Q: An aspartate sits in a loop between helical stretches of the target, a Halobacterial output domain-containing protein from Natrialbaceae. What does an antibody Fv need to bind the surface around it?

The target sequence: MAHANELPLVIAERIAEREDLTSIDLHPPLYESIDTDALESLLESSDGAVSVSFTYQGYTVHVDGTGSVRLSDPPTGEPQTKAEA

The starting Fv: VH: DVQLQESGPSLVKPSQTLSLTCSVTGDSDTSARRSWIRKFPGNRLEYMGYVSYKGNTIYNPSLKSRISITRDTSKNQYYLDLNSVTTEDTATYYCANVLDGYWGQGTLVTVSA VL: DIVLTQSPATLSVTPGNSVSLSCRASQSVKILLHWYQQKSHESPRLLIKFASSLQSGIPSRFSGSGSGTDFTLSINSVETEDFGMYFCQQSVGLLLTFGGGTKLEIK

Structure prediction before any mutation:
Amino acid sequence: MAHANELPLVIAERIAEREDLTSIDLHPPLYESIDTDALESLLESSDGAVSVSFTYQGYTVHVDGTGSVRLSDPPTGEPQTKAEA
Amino acid sequence: DVQLQESGPSLVKPSQTLSLTCSVTGDSDTSARRSWIRKFPGNRLEYMGYVSYKGNTIYNPSLKSRISITRDTSKNQYYLDLNSVTTEDTATYYCANVLDGYWGQGTLVTVSA
Amino acid sequence: DIVLTQSPATLSVTPGNSVSLSCRASQSVKILLHWYQQKSHESPRLLIKFASSLQSGIPSRFSGSGSGTDFTLSINSVETEDFGMYFCQQSVGLLLTFGGGTKLEIK
Repeated sequence: MAHANELPLVIAERIAEREDLTSIDLHPPLYESIDTDALESLLESSDGAVSVSFTYQGYTVHVDGTGSVRLSDPPTGEPQTKAEA
Repeated sequence: DVQLQESGPSLVKPSQTLSLTCSVTGDSDTSARRSWIRKFPGNRLEYMGYVSYKGNTIYNPSLKSRISITRDTSKNQYYLDLNSVTTEDTATYYCANVLDGYWGQGTLVTVSA
Repeated sequence: DIVLTQSPATLSVTPGNSVSLSCRASQSVKILLHWYQQKSHESPRLLIKFASSLQSGIPSRFSGSGSGTDFTLSINSVETEDFGMYFCQQSVGLLLTFGGGTKLEIK
């Protein structure tokens, strides 16, 4: 399981895997979207009782009380075009 | 909970195609890159390449056009084909999720006449 | 292509002594440098991620340090179960690379 202070790196790795990018190519970095220090503090202080969900890079990021990171695919259909009509 | 297991022949003749299957069990998350790595005699590891969640592939240039990695998400399997093998392709082959540290047990493939 | 150079190639140590293994990258990998152990007839075992983050279940005598191009894996008070191969691995590029390895053996 990921340690709380490594969570931003784990989250970037998961998204980079899905996007066929390197983790250093993700922009903007996570700390511009969410207070990563607060996230780590919340999870560490809650002794497993809290899980957190937020949006980053178009994914819903789920972090459970053990620090496990899971992504939900965005609810994306392709942009509407006249192709289906 | 994630488990990976290689299967395929242990002996392949030179000039033939080496074909291996990796079966993934446990967690149903299929978003991880599906990698193949091999270890040569002498303990050198070579990352061979991967097929991604989106189906894109990246291959080690040292393998040129000899390599193909494909996946079947409905079977939770992915595959390695290495064409035109020589004795220098003798190695232990692993399927792995390298970033998370999940590796199969490895399968030794010997290329010999 | 990011080349990882490990030194020494072989390190002989008496159990109880401490050792340091070096990994040098041909260009900066920031802290995206990871360490694996592989014992004979076993699969690689992830020890450390992100240069210094000890993985769950790994004994605390293992530690990692460094950033950029120079990295060290340290084993404090080597135990007999620690003998085997050690590899560094980078995840900066899409094509992952491993170092050539350091063999840790009994002196």

A: Every structure and outcome here is a computed prediction, untested by experiment. H: and L: mark the binder's heavy and light chains, and target residues have no prefix. Numbering runs sequentially along each chain.

Q: Do L:L32V and L:F50L together weaken or strengthen the binder's grip?

A: They are predicted to weaken it. In the starting design, L:F50 in CDR-L2 lies against E6, L9, V10 and E13 on a target helix, while L:L32 in CDR-L1 grazes S23 and I24. The variant has no reliable placement, so blaming the lost ring is only an inference. The start remains the baseline, which moves only when a step improves on it.

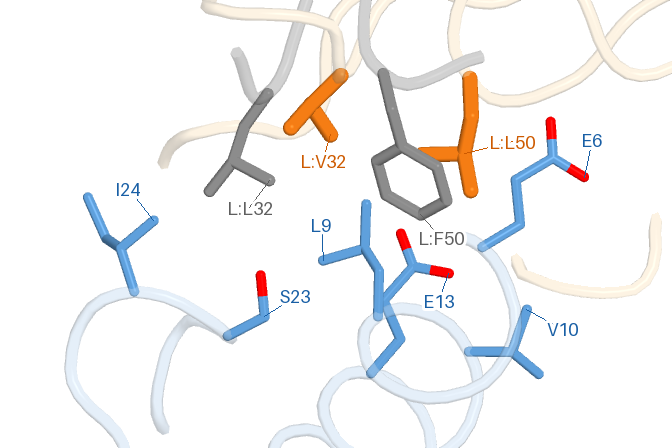
L:F50L and L:L32V beside E6, L9, V10, E13, S23 and I24, with old side chains gray, new ones orange and target residues blue. These views use one predicted model apiece and draw its polar contacts as dashes; a bond that most other predictions lack is treated as absent in the text.

Q: I can only afford changes that improve binding. Does H:K54S qualify?

A: It doesn't; predicted binding goes down. H:K54 in CDR-H2 forms a salt bridge with E19, which neutral serine cannot replace. That may explain the loss, though the variant's pose is uncertain.

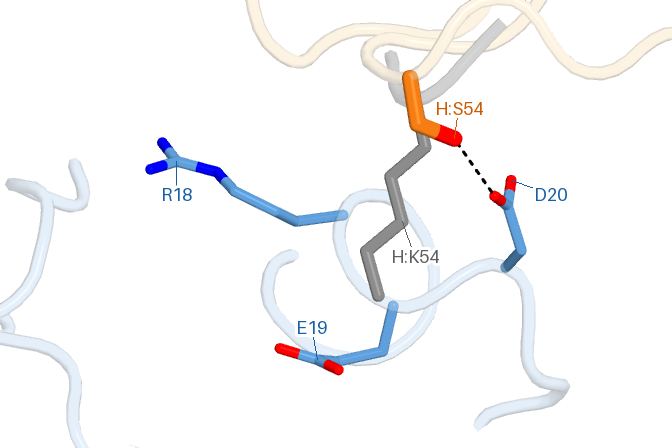
H:K54S beside R18, E19 and D20.

Q: How does H:D100G fare against the baseline?

A: About equally, in the prediction. H:D100 in CDR-H3 pairs with R14 but also sits near the like charges of E13 and E17. Glycine gives up both attraction and repulsion, which may cancel.

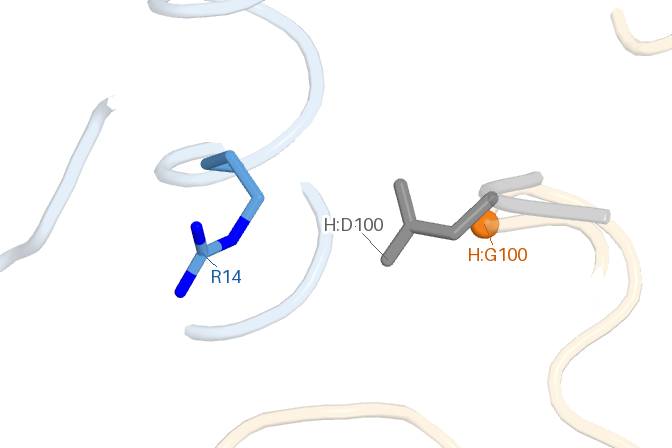
H:D100G beside R14.

Q: In what direction, if any, would L:V92Y with L:G93T move binding?

A: It is expected to stay put. In CDR-L3, tyrosine rests against I24, which valine only brushed, and position 93 still just skims T22. The added contact brings no clear benefit.

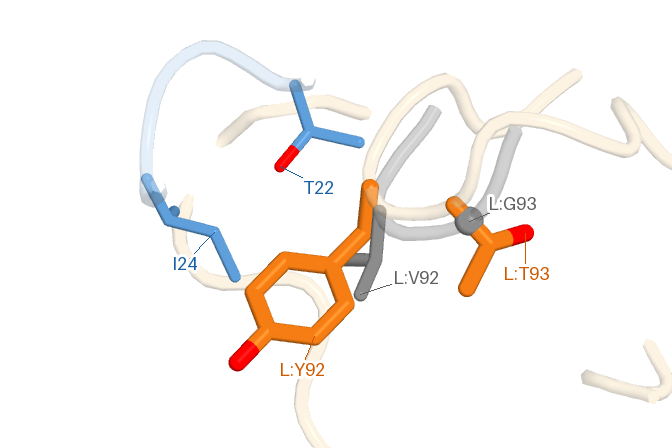
L:V92Y and L:G93T beside T22 and I24.

Q: What do H:N56I and L:G93D do to affinity?

A: Nothing meaningful; predicted affinity holds steady. In CDR-H2, isoleucine keeps the asparagine's packing against D20 but loses its hydrogen bond. H:K54 trades its E19 salt bridge for a hydrogen bond to the R18 backbone, and L:D93 hardly reaches T22.

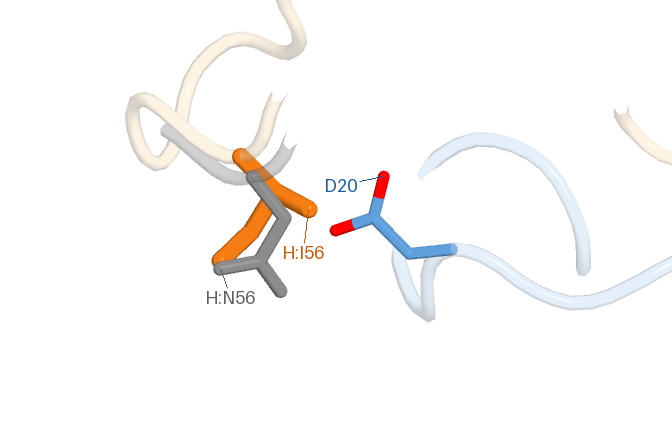
H:N56I beside D20.

Q: Does L:G93L weaken or strengthen the grip?

A: Neither; the modelled grip is essentially unchanged. Even leucine only grazes T22, suggesting that this position has little to hold on to.

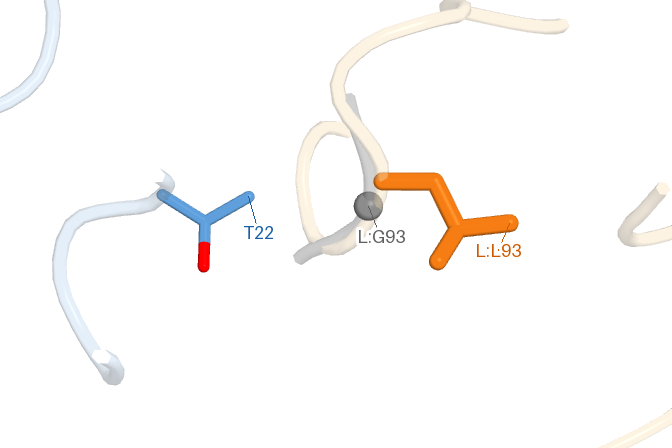
L:G93L beside T22.

Q: Does L:L94K qualify as an improvement?

A: It qualifies; predicted binding goes up, and the change is kept. Leucine in CDR-L3 lay against L21 and T22. Lysine lies along D20 and L21, forms a salt bridge with D20 and hydrogen-bonds to its backbone. H:R33 and H:Y50 also engage D20, although hydrogen bonds from H:S52 to D20 and from H:R33 to A16 disappear. Lysine probably suits this acidic loop because its long hydrocarbon stem preserves packing while its tip supplies a positive charge.

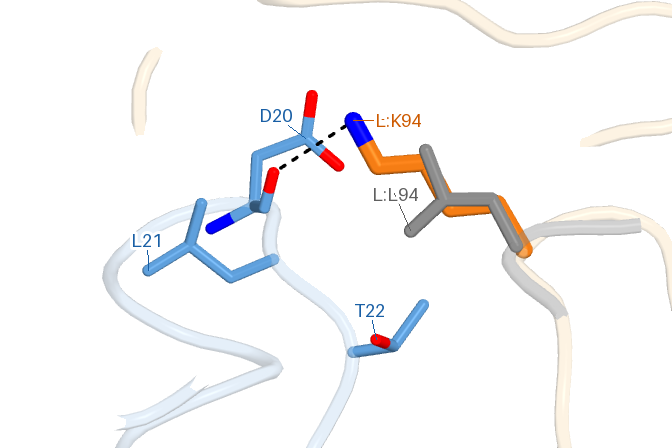
L:L94K beside D20, L21 and T22.

Q: How does H:S31G with H:A32V fare against this new baseline?

A: It is predicted to fare better, and both CDR-H1 changes carry forward. Serine packed against R18 and hydrogen-bonded to it; glycine instead bonds to R18 backbone to backbone. Valine lightly touches R14 as well as E17. The loop may settle more comfortably against the helix, but this step alone cannot divide the credit.

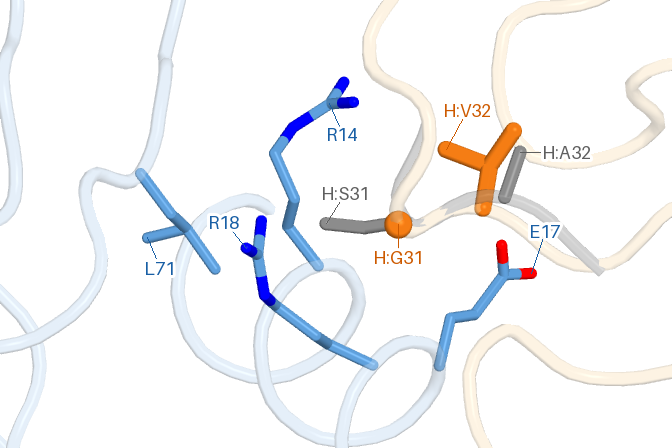
H:S31G and H:A32V beside R14, E17, R18 and L71.

Q: Which way, if any, would the reversal H:G31S move binding?

A: Neither way, by the prediction. Serine regains its earlier contacts with R18 in place of the backbone bond. Either residue seems to serve, which points to H:A32V as the likelier source of the previous gain. Glycine stays.

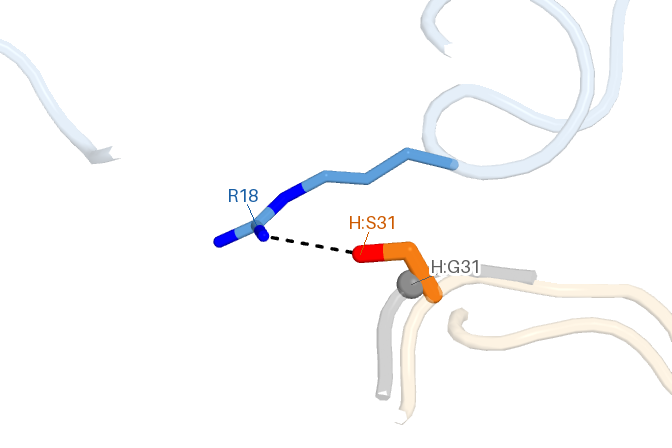
H:G31S beside R18.

Q: What does H:G31S combined with L:V92F do to affinity?

A: It lowers predicted affinity sharply. Phenylalanine settles against I24, but serine meets R18 without a hydrogen bond, H:Y53 loses its packing on R18, and L:K94 loses its packing on D20. Since H:G31S alone was neutral, suspicion falls on L:V92F or the combination. Bulk alone is an incomplete explanation, because tyrosine was tolerated here alongside L:G93T on the starting baseline.

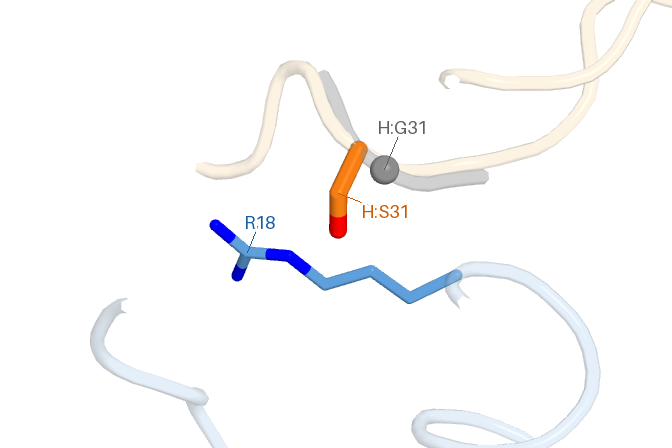
H:G31S beside R18.

Q: Does H:R34Q loosen or tighten the grip?

A: It loosens the modelled grip greatly. Neither residue at this CDR-H1 position makes steady contact with the target. Yet the salt bridges from H:D29 to R14 and from H:R33 to D20 vanish, as does the H:G31 bond to R18, while H:S52 regains its bond to D20. The arginine may hold the loop in shape for its neighbors.

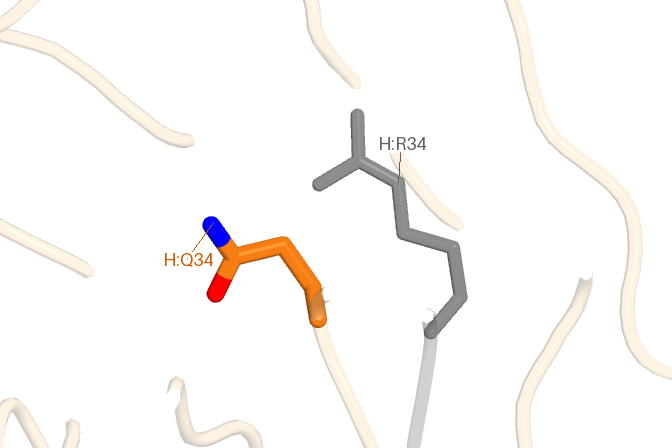
H:R34Q, with no target residue near enough to show.

Q: On a budget for improvements only, does H:Y50L with L:F50M qualify?

A: It doesn't; computed binding falls steeply. H:Y50 in CDR-H2 leans on D20 and hydrogen-bonds to it, while L:F50 covers the helix from E6 to E13. Both rings go at once and no dependable pose emerges, so their shares of the loss are unknown.

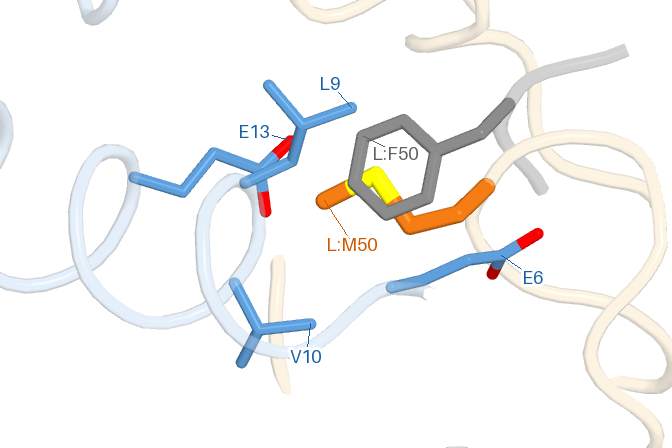
L:F50M beside E6, L9, V10 and E13.

Q: How does L:K30L with L:G93T compare with the baseline?

A: It fares better in the prediction, and both changes are kept. Before and after, light-chain position 30 in CDR-L1 only brushes I24, and position 93 only brushes T22. The contacts don't explain the gain, and neither change appears alone.

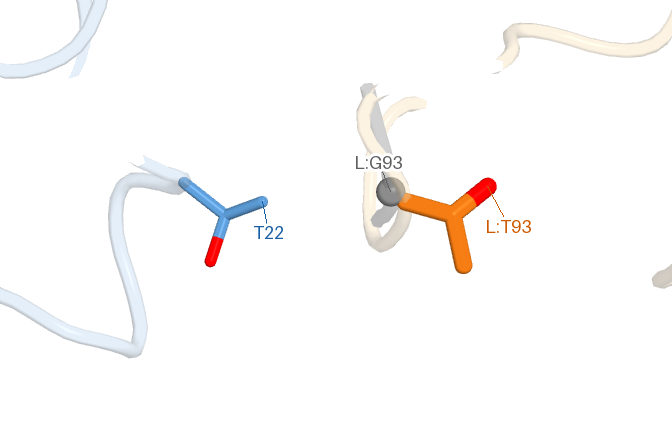
L:G93T beside T22.

Q: In what direction, if any, would H:N56I alone move binding?

A: Downward, as modelled. Isoleucine again touches D20 without the hydrogen bond. The H:G31 bond to R18 and the H:L99 packing on R14 also go, and H:D100 comes near E13 and E17. The same change was neutral with L:G93D on the starting baseline, so the value of asparagine seems to depend on the surrounding design.

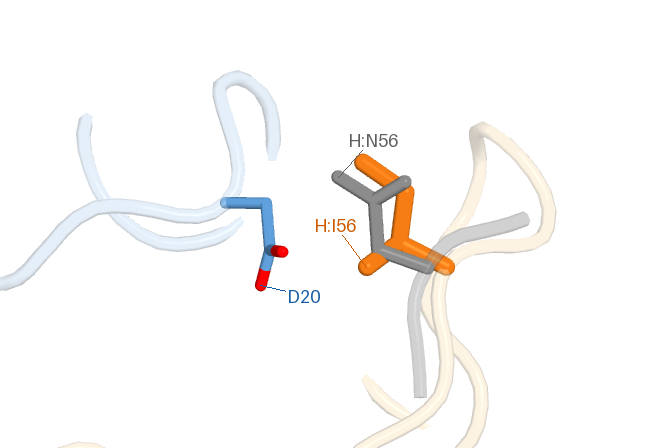
H:N56I beside D20.

Q: What do H:Y50I and L:F50I do to affinity?

A: They lower predicted affinity greatly. Isoleucine offers neither tyrosine's hydroxyl for D20 nor phenylalanine's broad face for the helix. That is a plausible cause, but the variant cannot be placed with confidence.

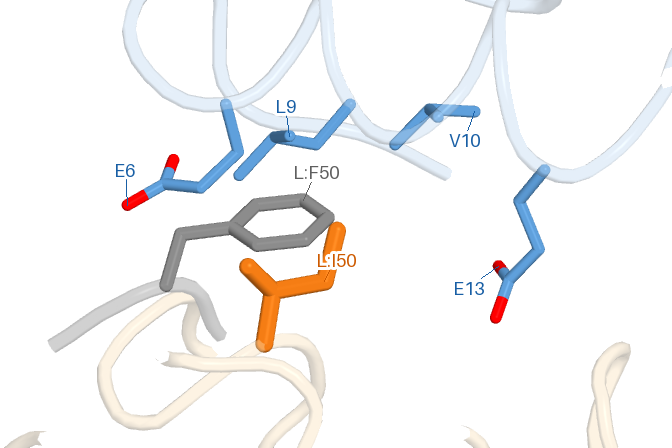
L:F50I beside E6, L9, V10 and E13.

Q: Does L:F50M with L:Q55Y weaken or strengthen the grip?

A: It weakens the predicted grip. Methionine keeps L9 and E13 but loses E6 and V10. Also in CDR-L2, tyrosine gives up glutamine's faint touch on E6. Reduced coverage of the helix is a likely reason, though either change could contribute.

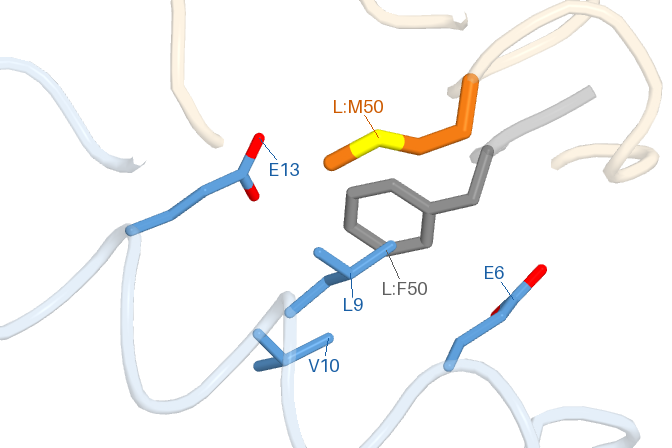
L:F50M beside E6, L9, V10 and E13.

Q: Which design comes out best overall?

A: The one carrying H:S31G, H:A32V, L:K30L, L:G93T and L:L94K. It is predicted to bind far better than the start, with moderate confidence in its interface.

Its sequence: VH: DVQLQESGPSLVKPSQTLSLTCSVTGDSDTGVRRSWIRKFPGNRLEYMGYVSYKGNTIYNPSLKSRISITRDTSKNQYYLDLNSVTTEDTATYYCANVLDGYWGQGTLVTVSA VL: DIVLTQSPATLSVTPGNSVSLSCRASQSVLILLHWYQQKSHESPRLLIKFASSLQSGIPSRFSGSGSGTDFTLSINSVETEDFGMYFCQQSVTKLLTFGGGTKLEIK

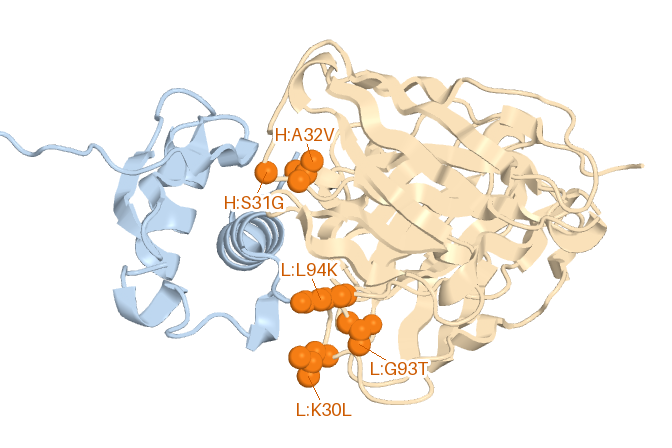
The whole final complex, with the target pale blue, the binder pale orange and side chains that differ from the start as orange spheres.

Q: So what does this target want from a binder?

A: The predictions favor positive charges and hydrogen-bond donors around its acidic loop: L:K94, H:R33, H:Y50 and H:N56 at D20, and H:K54 at E19. Along the helix, they favor an aromatic face at L:F50, with L:K49 pairing with E13 and H:D29 with R14 and R18. Glycine or serine suits heavy-chain position 31 beside H:V32, and L:L30 with L:T93 helps for reasons unseen.

They argue against removing the charge of H:K54, or replacing H:R34 just because it lacks direct contact. Aliphatic replacements for the rings at position 50 of either chain fare poorly, though always in paired changes. Extra bulk at light-chain position 92 brings no predicted gain and may cost a good deal.